# Designing a nanobody against ribosomal protein bS20

The target is small ribosomal subunit protein bS20 from Myxococcia: MAHHKQAEKRNRQSQRRALRNKSVRTGVRTAIKKLRQALARAKPEEVQGLLRQAIRMLDRAHSKGVLTRRAASRRISQVARAAAAATRAKS

The starting nanobody, numbered sequentially along its chain: DVQLVESGGGLVQPGGSLRLSCAASESISGILLLAWYRQGPGEQRELVAVITSSGLTDYADSVKGRFTISRDNAKNMVYLLMSNLRPEDTAVYYCNRDLFGPWGQGTQVTVSS

This is the structural model for those sequences.
Amino acid sequence: MAHHKQAEKRNRQSQRRALRNKSVRTGVRTAIKKLRQALARAKPEEVQGLLRQAIRMLDRAHSKGVLTRRAASRRISQVARAAAAATRAKS
Amino acid sequence: DVQLVESGGGLVQPGGSLRLSCAASESISGILLLAWYRQGPGEQRELVAVITSSGLTDYADSVKGRFTISRDNAKNMVYLLMSNLRPEDTAVYYCNRDLFGPWGQGTQVTVSS
Repeated sequence: MAHHKQAEKRNRQSQRRALRNKSVRTGVRTAIKKLRQALARAKPEEVQGLLRQAIRMLDRAHSKGVLTRRAASRRISQVARAAAAATRAKS
Repeated sequence: DVQLVESGGGLVQPGGSLRLSCAASESISGILLLAWYRQGPGEQRELVAVITSSGLTDYADSVKGRFTISRDNAKNMVYLLMSNLRPEDTAVYYCNRDLFGPWGQGTQVTVSS
């Protein structure tokens, strides 16, 4: 009886954490997708705001433990280099 | 608006070290991305290093293992520690936020014997 209640509590906490982690991952993927689309369309006025959002989502994902430092750094590298290259070509 | 002012450049011999500083006019704790760029003679501005508000970093391949970016939110400072400097590191170095202008005057680094 008591052991099953502890297992049920841990299961509910794990389910809540999984849903929040999925939402965070989805937010990261969406932010990166929007940035890549703006870069592909060569719309530099959109890139700054979309880059800030992508970096915000990646930084939060790492801080919340959803992404490892290595995974977050790799994605930050990808989006920062792409945005910098696009800004350099346009200026 | 945050103003970022670069300093710490100079003349250094190959293999030498130099630390660049970037002083912010306001708190940087809320700035998501801080970066160092450089522009060599006749070249386009190149992203050198970035650091996020949580401390995640990335570097250009040409400087990995030699350069270290850091931030001190308490002092509103960003640093670029440059080690094992090479003549090709000769450039004006710029500090910036979120990978976009406006750009300051920068600080000149010259690596020559």

All structures and binding effects described here are computed predictions, not measurements.

## 1. T57R, D98S and L99R

The binder's Thr57, in CDR2, grazes the target's Arg69 and Ser73. In CDR3, Asp98 forms a salt bridge with target Arg52, and Leu99 rests on Leu51 and Ala80. What do T57R, D98S and L99R do together?

They are predicted to weaken binding greatly, leaving no reliable pose. Adding positive charge and removing an acid may be costly against this arginine-rich surface. The starting design remains the baseline.

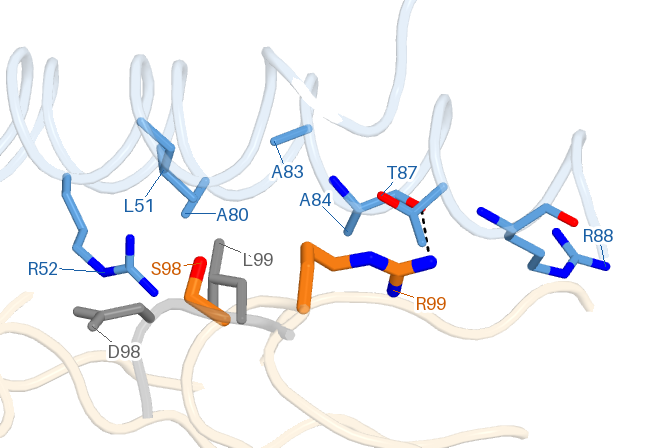
L99R and D98S near target Leu51, Arg52 and Ala80, with old side chains gray, new ones orange and target residues blue. Dashes in these pictures mark polar contacts in a single prediction; a bond that most other predictions lack is treated as absent in the text.

## 2. D98F

Can an aromatic ring, introduced by D98F alone, replace the binder's salt bridge to target Arg52?

Predicted binding weakens sharply, and no convincing complex emerges. The charge pair is gone, and with these neighbors the ring apparently cannot compensate.

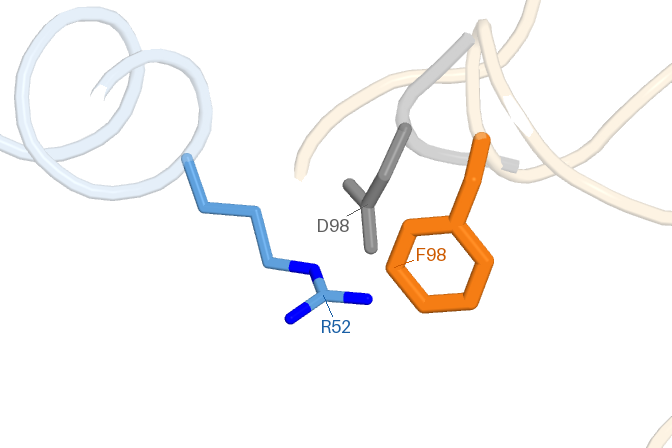
D98F beside target Arg52.

## 3. L32M, D58R and D98E

The binder's Leu32, in CDR1, lies against target Arg52 and Arg56. Asp58, in CDR2, hydrogen-bonds to Ser77 and pairs with Arg81, while Asp98 pairs with Arg52. How do L32M, D58R and D98E fare?

The trio is predicted to weaken binding severely, with no dependable pose. An arginine facing target Arg81 could be repelled, though the other changes may contribute.

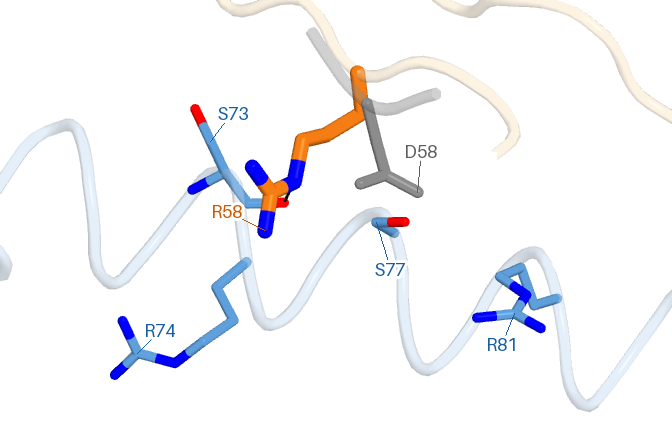
D58R near target Ser77 and Arg81.

## 4. D98T

What happens when D98T puts a small, neutral polar residue in place of the binder's acid at target Arg52?

Binding is predicted to weaken. Thr98 touches target Gln48 instead, and binder Ser54 loses its backbone hydrogen bond to Asp59. The new contact probably offers too little in exchange for the salt bridge.

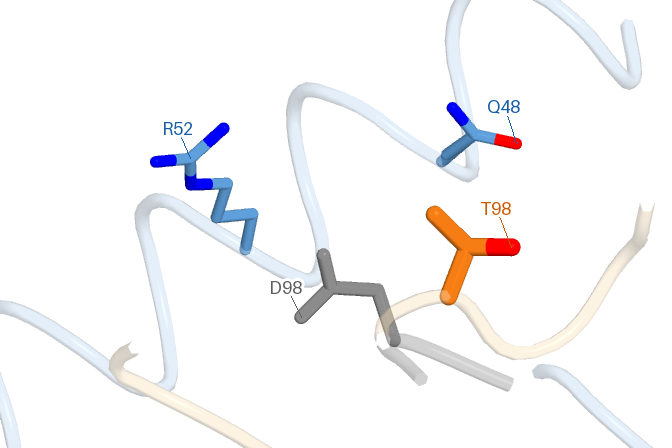
D98T with target Gln48 and Arg52.

## 5. V50P, L56I and L99Y

In the binder's CDR2, Val50 brushes target Ile76, and Leu56 nestles among His62, Arg69, Ala72 and Ile76. Leu99 meets Leu51 and Ala80. What follows from V50P, L56I and L99Y?

A large weakening of binding is predicted, and the nanobody has no clear placement. Proline may distort the strand, or either leucine replacement may fit poorly; the trial cannot separate these possibilities.

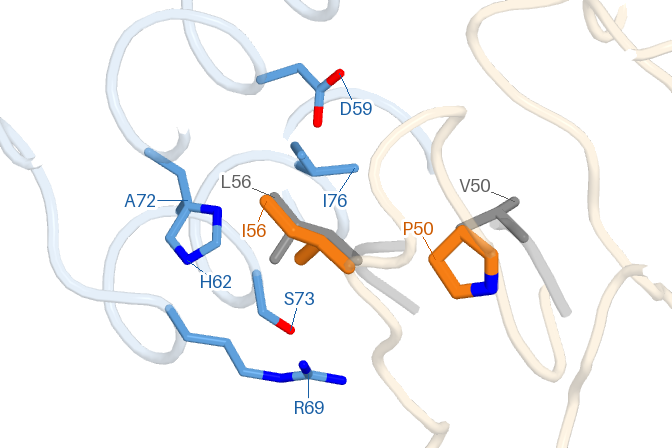
L56I and V50P near target His62, Arg69, Ala72 and Ile76.

## 6. D58E

The binder's Asp58 engages target Ser77 and Arg81. D58E keeps the charge and adds one carbon, so how much does length matter?

The change is predicted to weaken binding. Glu58 lies against target Ser73 and Ser77 but makes neither the hydrogen bond nor the salt bridge, suggesting that the longer side chain misplaces its acid.

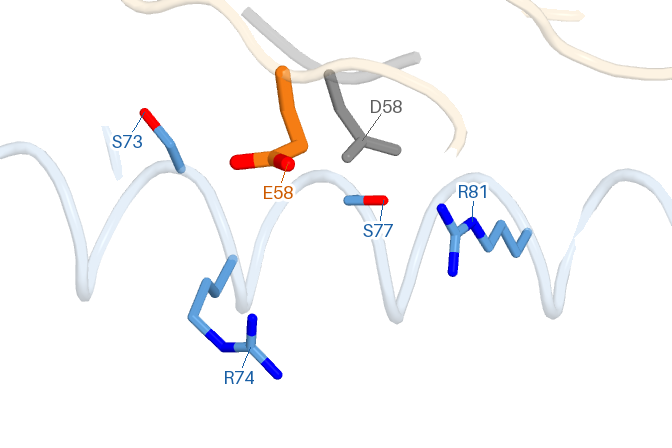
D58E among target Ser73, Ser77 and Arg81.

## 7. L56P

How does L56P, which introduces a compact, rigid ring, affect the binder's fit among target His62, Arg69, Ala72 and Ile76?

Modelled binding weakens. Pro56 keeps His62 and Ala72 but no longer reaches Arg69 or Ile76. Binder Ser54 gains a hydrogen bond to His62, which apparently does not offset the lost packing.

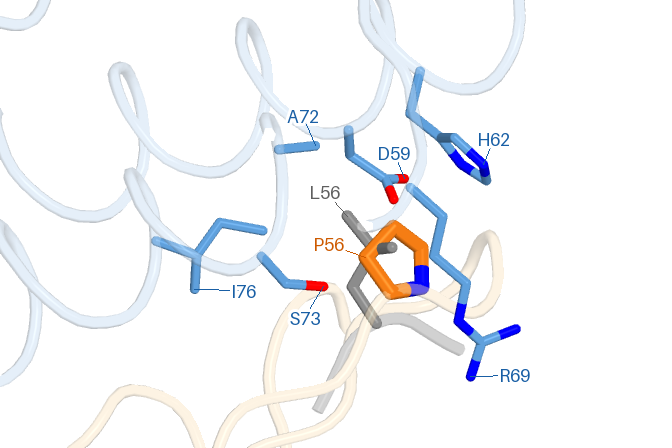
L56P among target His62, Arg69, Ala72 and Ile76.

## 8. T52A

The binder's Thr52, in CDR2, hydrogen-bonds to target Asp59 and touches Ile76. What does trimming it with T52A do?

It is predicted to weaken binding drastically, and no trustworthy pose remains. Alanine lacks both the hydroxyl and some of the bulk, so threonine probably helps anchor this loop.

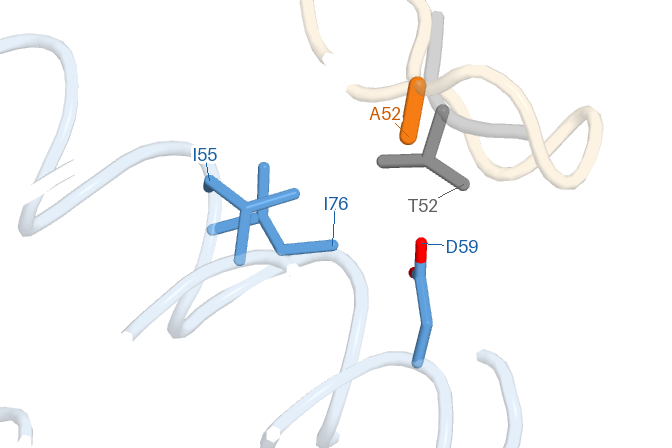
T52A near target Asp59 and Ile76.

## 9. T52H, D58S and D98N

Binder Thr52 bonds to target Asp59, Asp58 to Ser77 and Arg81, and Asp98 to Arg52. Can other polar residues serve, through T52H, D58S and D98N?

Predicted binding becomes much weaker, without a credible pose. Histidine may crowd target Asp59 while the other changes remove salt bridges, but their separate costs are unknown.

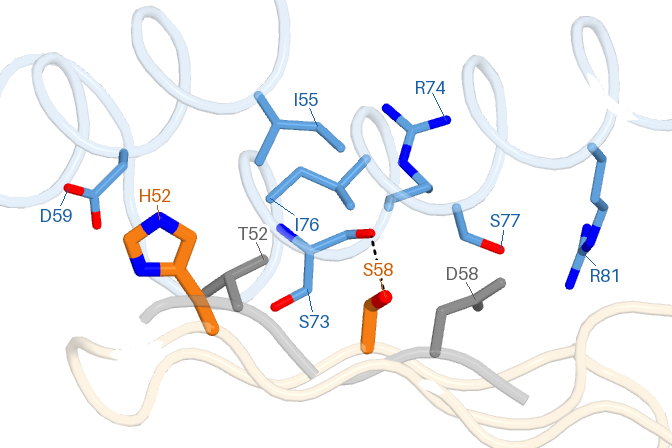
T52H and D58S near target Asp59, Ser77 and Arg81.

## 10. L33H, S54T and L99I

The binder's Leu33, in CDR1, has no lasting target contact. Ser54, in CDR2, bonds to target Asp59 through backbone and side chain, and Leu99 touches Leu51 and Ala80. What comes of L33H, S54T and L99I?

Together they are predicted to weaken binding. His33 reaches target Ile55, and Ile99 meets Leu51, Ala83 and Thr87. However, Thr54 lacks the backbone bond, and binder Leu32 and Asp98 stop packing on Arg52. These losses may outweigh the gains.

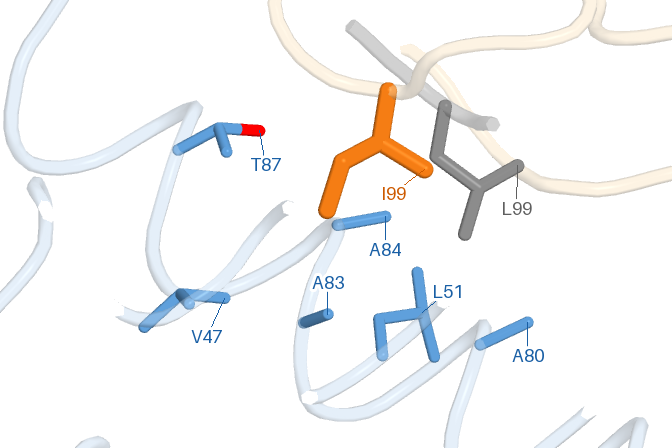
L99I near target Leu51, Ala80, Ala83 and Thr87.

## 11. L56G

L56G removes the binder side chain that sits among target His62, Arg69, Ala72 and Ile76. How does the interface respond?

The prediction is weaker binding. Gly56 only skims target Ser73, and binder Thr52 and the Ser54 backbone lose their hydrogen bonds to Asp59. Leucine thus seems to steady the loop as well as cover the surface.

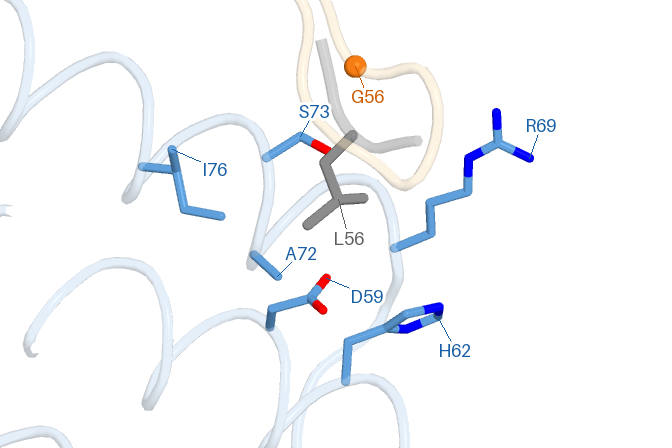
L56G near target His62, Arg69, Ser73 and Ile76.

## 12. T52I, D58Y and F100Y

Binder Thr52 bonds to target Asp59, and Asp58 to Ser77 and Arg81. Phe100, in CDR3, covers Val47, Gln48 and Thr87. What is the effect of the bulkier set T52I, D58Y and F100Y?

It is predicted to weaken binding. Tyr58 hydrogen-bonds to target Arg81, while Tyr100 loses Val47. Ile52 touches Asp59 without bonding, and binder Ser53 and the Ser54 backbone lose their bonds to it too. Erosion of this network is one plausible cause.

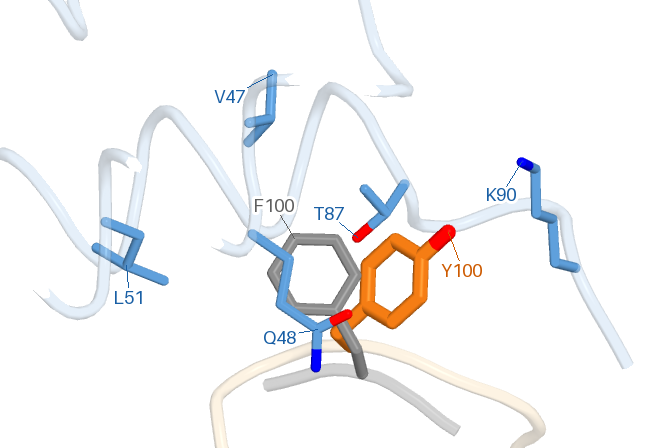
F100Y near target Val47, Gln48 and Thr87.

## 13. L32D

The binder's Leu32 leans on target Arg52 and Arg56. What happens when L32D swaps this hydrophobic residue for an acid?

The swap is predicted to strengthen binding. Asp32 stays against Arg56, and its negative charge likely suits this basic patch better. Binder Leu47 loses touch with target Ala84, as in several weaker variants, so that contact appears dispensable. L32D enters the baseline.

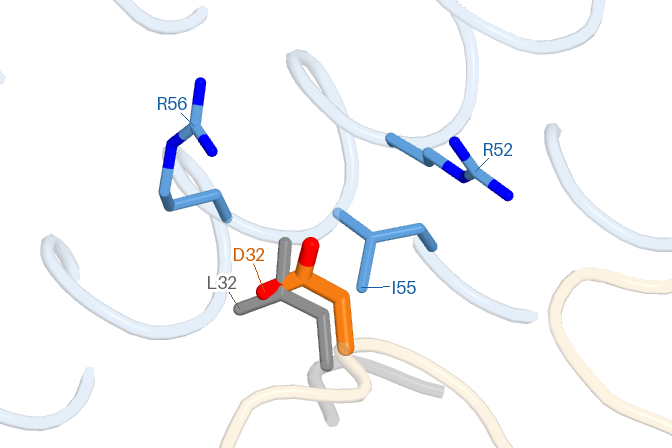
L32D beside target Arg52 and Arg56.

## 14. D58N, D98F and F100R

Binder Asp58 and Asp98 pair with target Arg81 and Arg52 respectively, and Phe100 covers Val47, Gln48 and Thr87. How does the new baseline respond to D58N, D98F and F100R?

Binding is predicted to strengthen, and all three changes are kept. The pose shifts: Phe98 lies across target Leu51, Arg52 and Ile55, and Asn58 touches Ile76 and Ser77. Arg100 packs against Arg52 despite their like charges. Binder Leu33 also reaches Arg52, Leu47 meets Thr87, and Ser54 bonds to His62.

The new packing may repay the lost salt bridges, but no single change can take the credit. D98F alone was strongly unfavorable in trial 2, so its value evidently depends on the accompanying changes, possibly including Asp32.

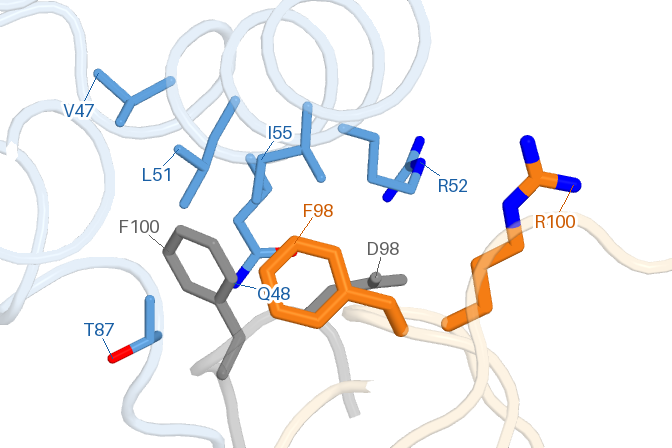
D98F and F100R near target Leu51, Arg52 and Ile55.

## 15. T52L, S54Q and L56H

Binder Thr52 bonds to target Asp59, Ser54 now bonds to Asp59 and His62, and Leu56 holds its place by Arg69, Ala72 and Ile76. What do T52L, S54Q and L56H bring?

They are predicted to weaken binding heavily, with no reliable pose. Larger side chains and the loss of hydroxyls probably disrupt the close fit of CDR2. The baseline stands.

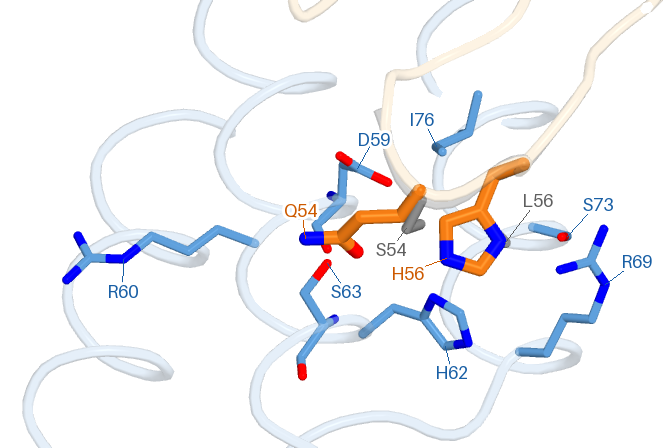
L56H and S54Q near target Asp59, His62 and Arg69, with the variant laid onto the earlier design's pose.

## 16. D32W, T52H and L99N

In the baseline, binder Asp32 forms a salt bridge with target Arg56, and Thr52 bonds to Asp59. Leu99 touches Gln48, Leu51, Arg52 and Thr87. Where do D32W, T52H and L99N lead?

Predicted binding weakens steeply, and no convincing complex forms. Losing a charge pair, a hydroxyl and hydrophobic packing at once could explain this.

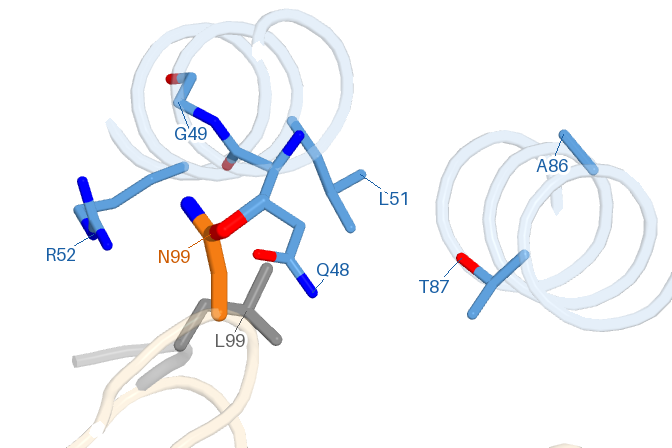
L99N near target Gln48, Leu51, Arg52 and Thr87.

## What this target wants from a binder

The best design comes from trial 14 and carries L32D, D58N, D98F and F100R. It has a confidently modelled interface and is predicted to bind much more strongly than the start.

Its sequence is: DVQLVESGGGLVQPGGSLRLSCAASESISGIDLLAWYRQGPGEQRELVAVITSSGLTNYADSVKGRFTISRDNAKNMVYLLMSNLRPEDTAVYYCNRFLRGPWGQGTQVTVSS

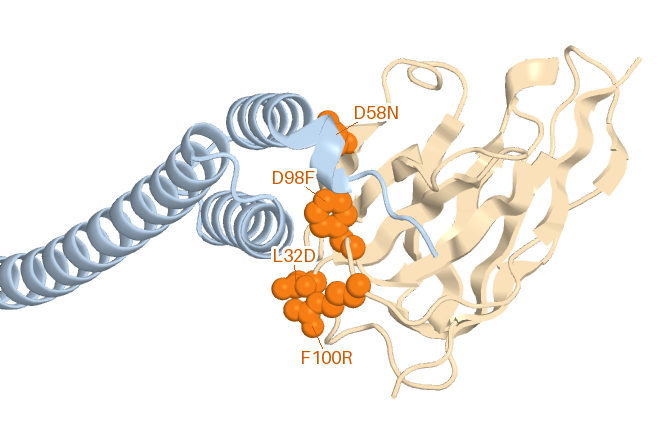
The final complex, with the target pale blue, the binder pale orange and side chains that differ from the start as orange spheres.

In CDR2, the predictions favor small hydroxyl side chains at binder positions 52 and 54, bonding to target Asp59. They also favor leucine at 56, long enough to span target His62, Arg69, Ala72 and Ile76. In CDR1, they favor an acid at 32, facing target Arg56.

Around target Leu51, Arg52 and Ile55, they favor hydrophobic packing from binder Leu33, Phe98 and Leu99, although Phe98 is supported only alongside Asp32, Asn58 and Arg100. The framework adds a salt bridge from Asp61 to target Arg81, and contacts from Arg45 and Trp103 to Ala89.

The predictions argue against replacing binder Thr52, shrinking Leu56, lengthening the acid at 58, or giving up the salt bridge at 98 without compensating packing. Every variant that replaces Leu99 also fares worse, though always with other changes present.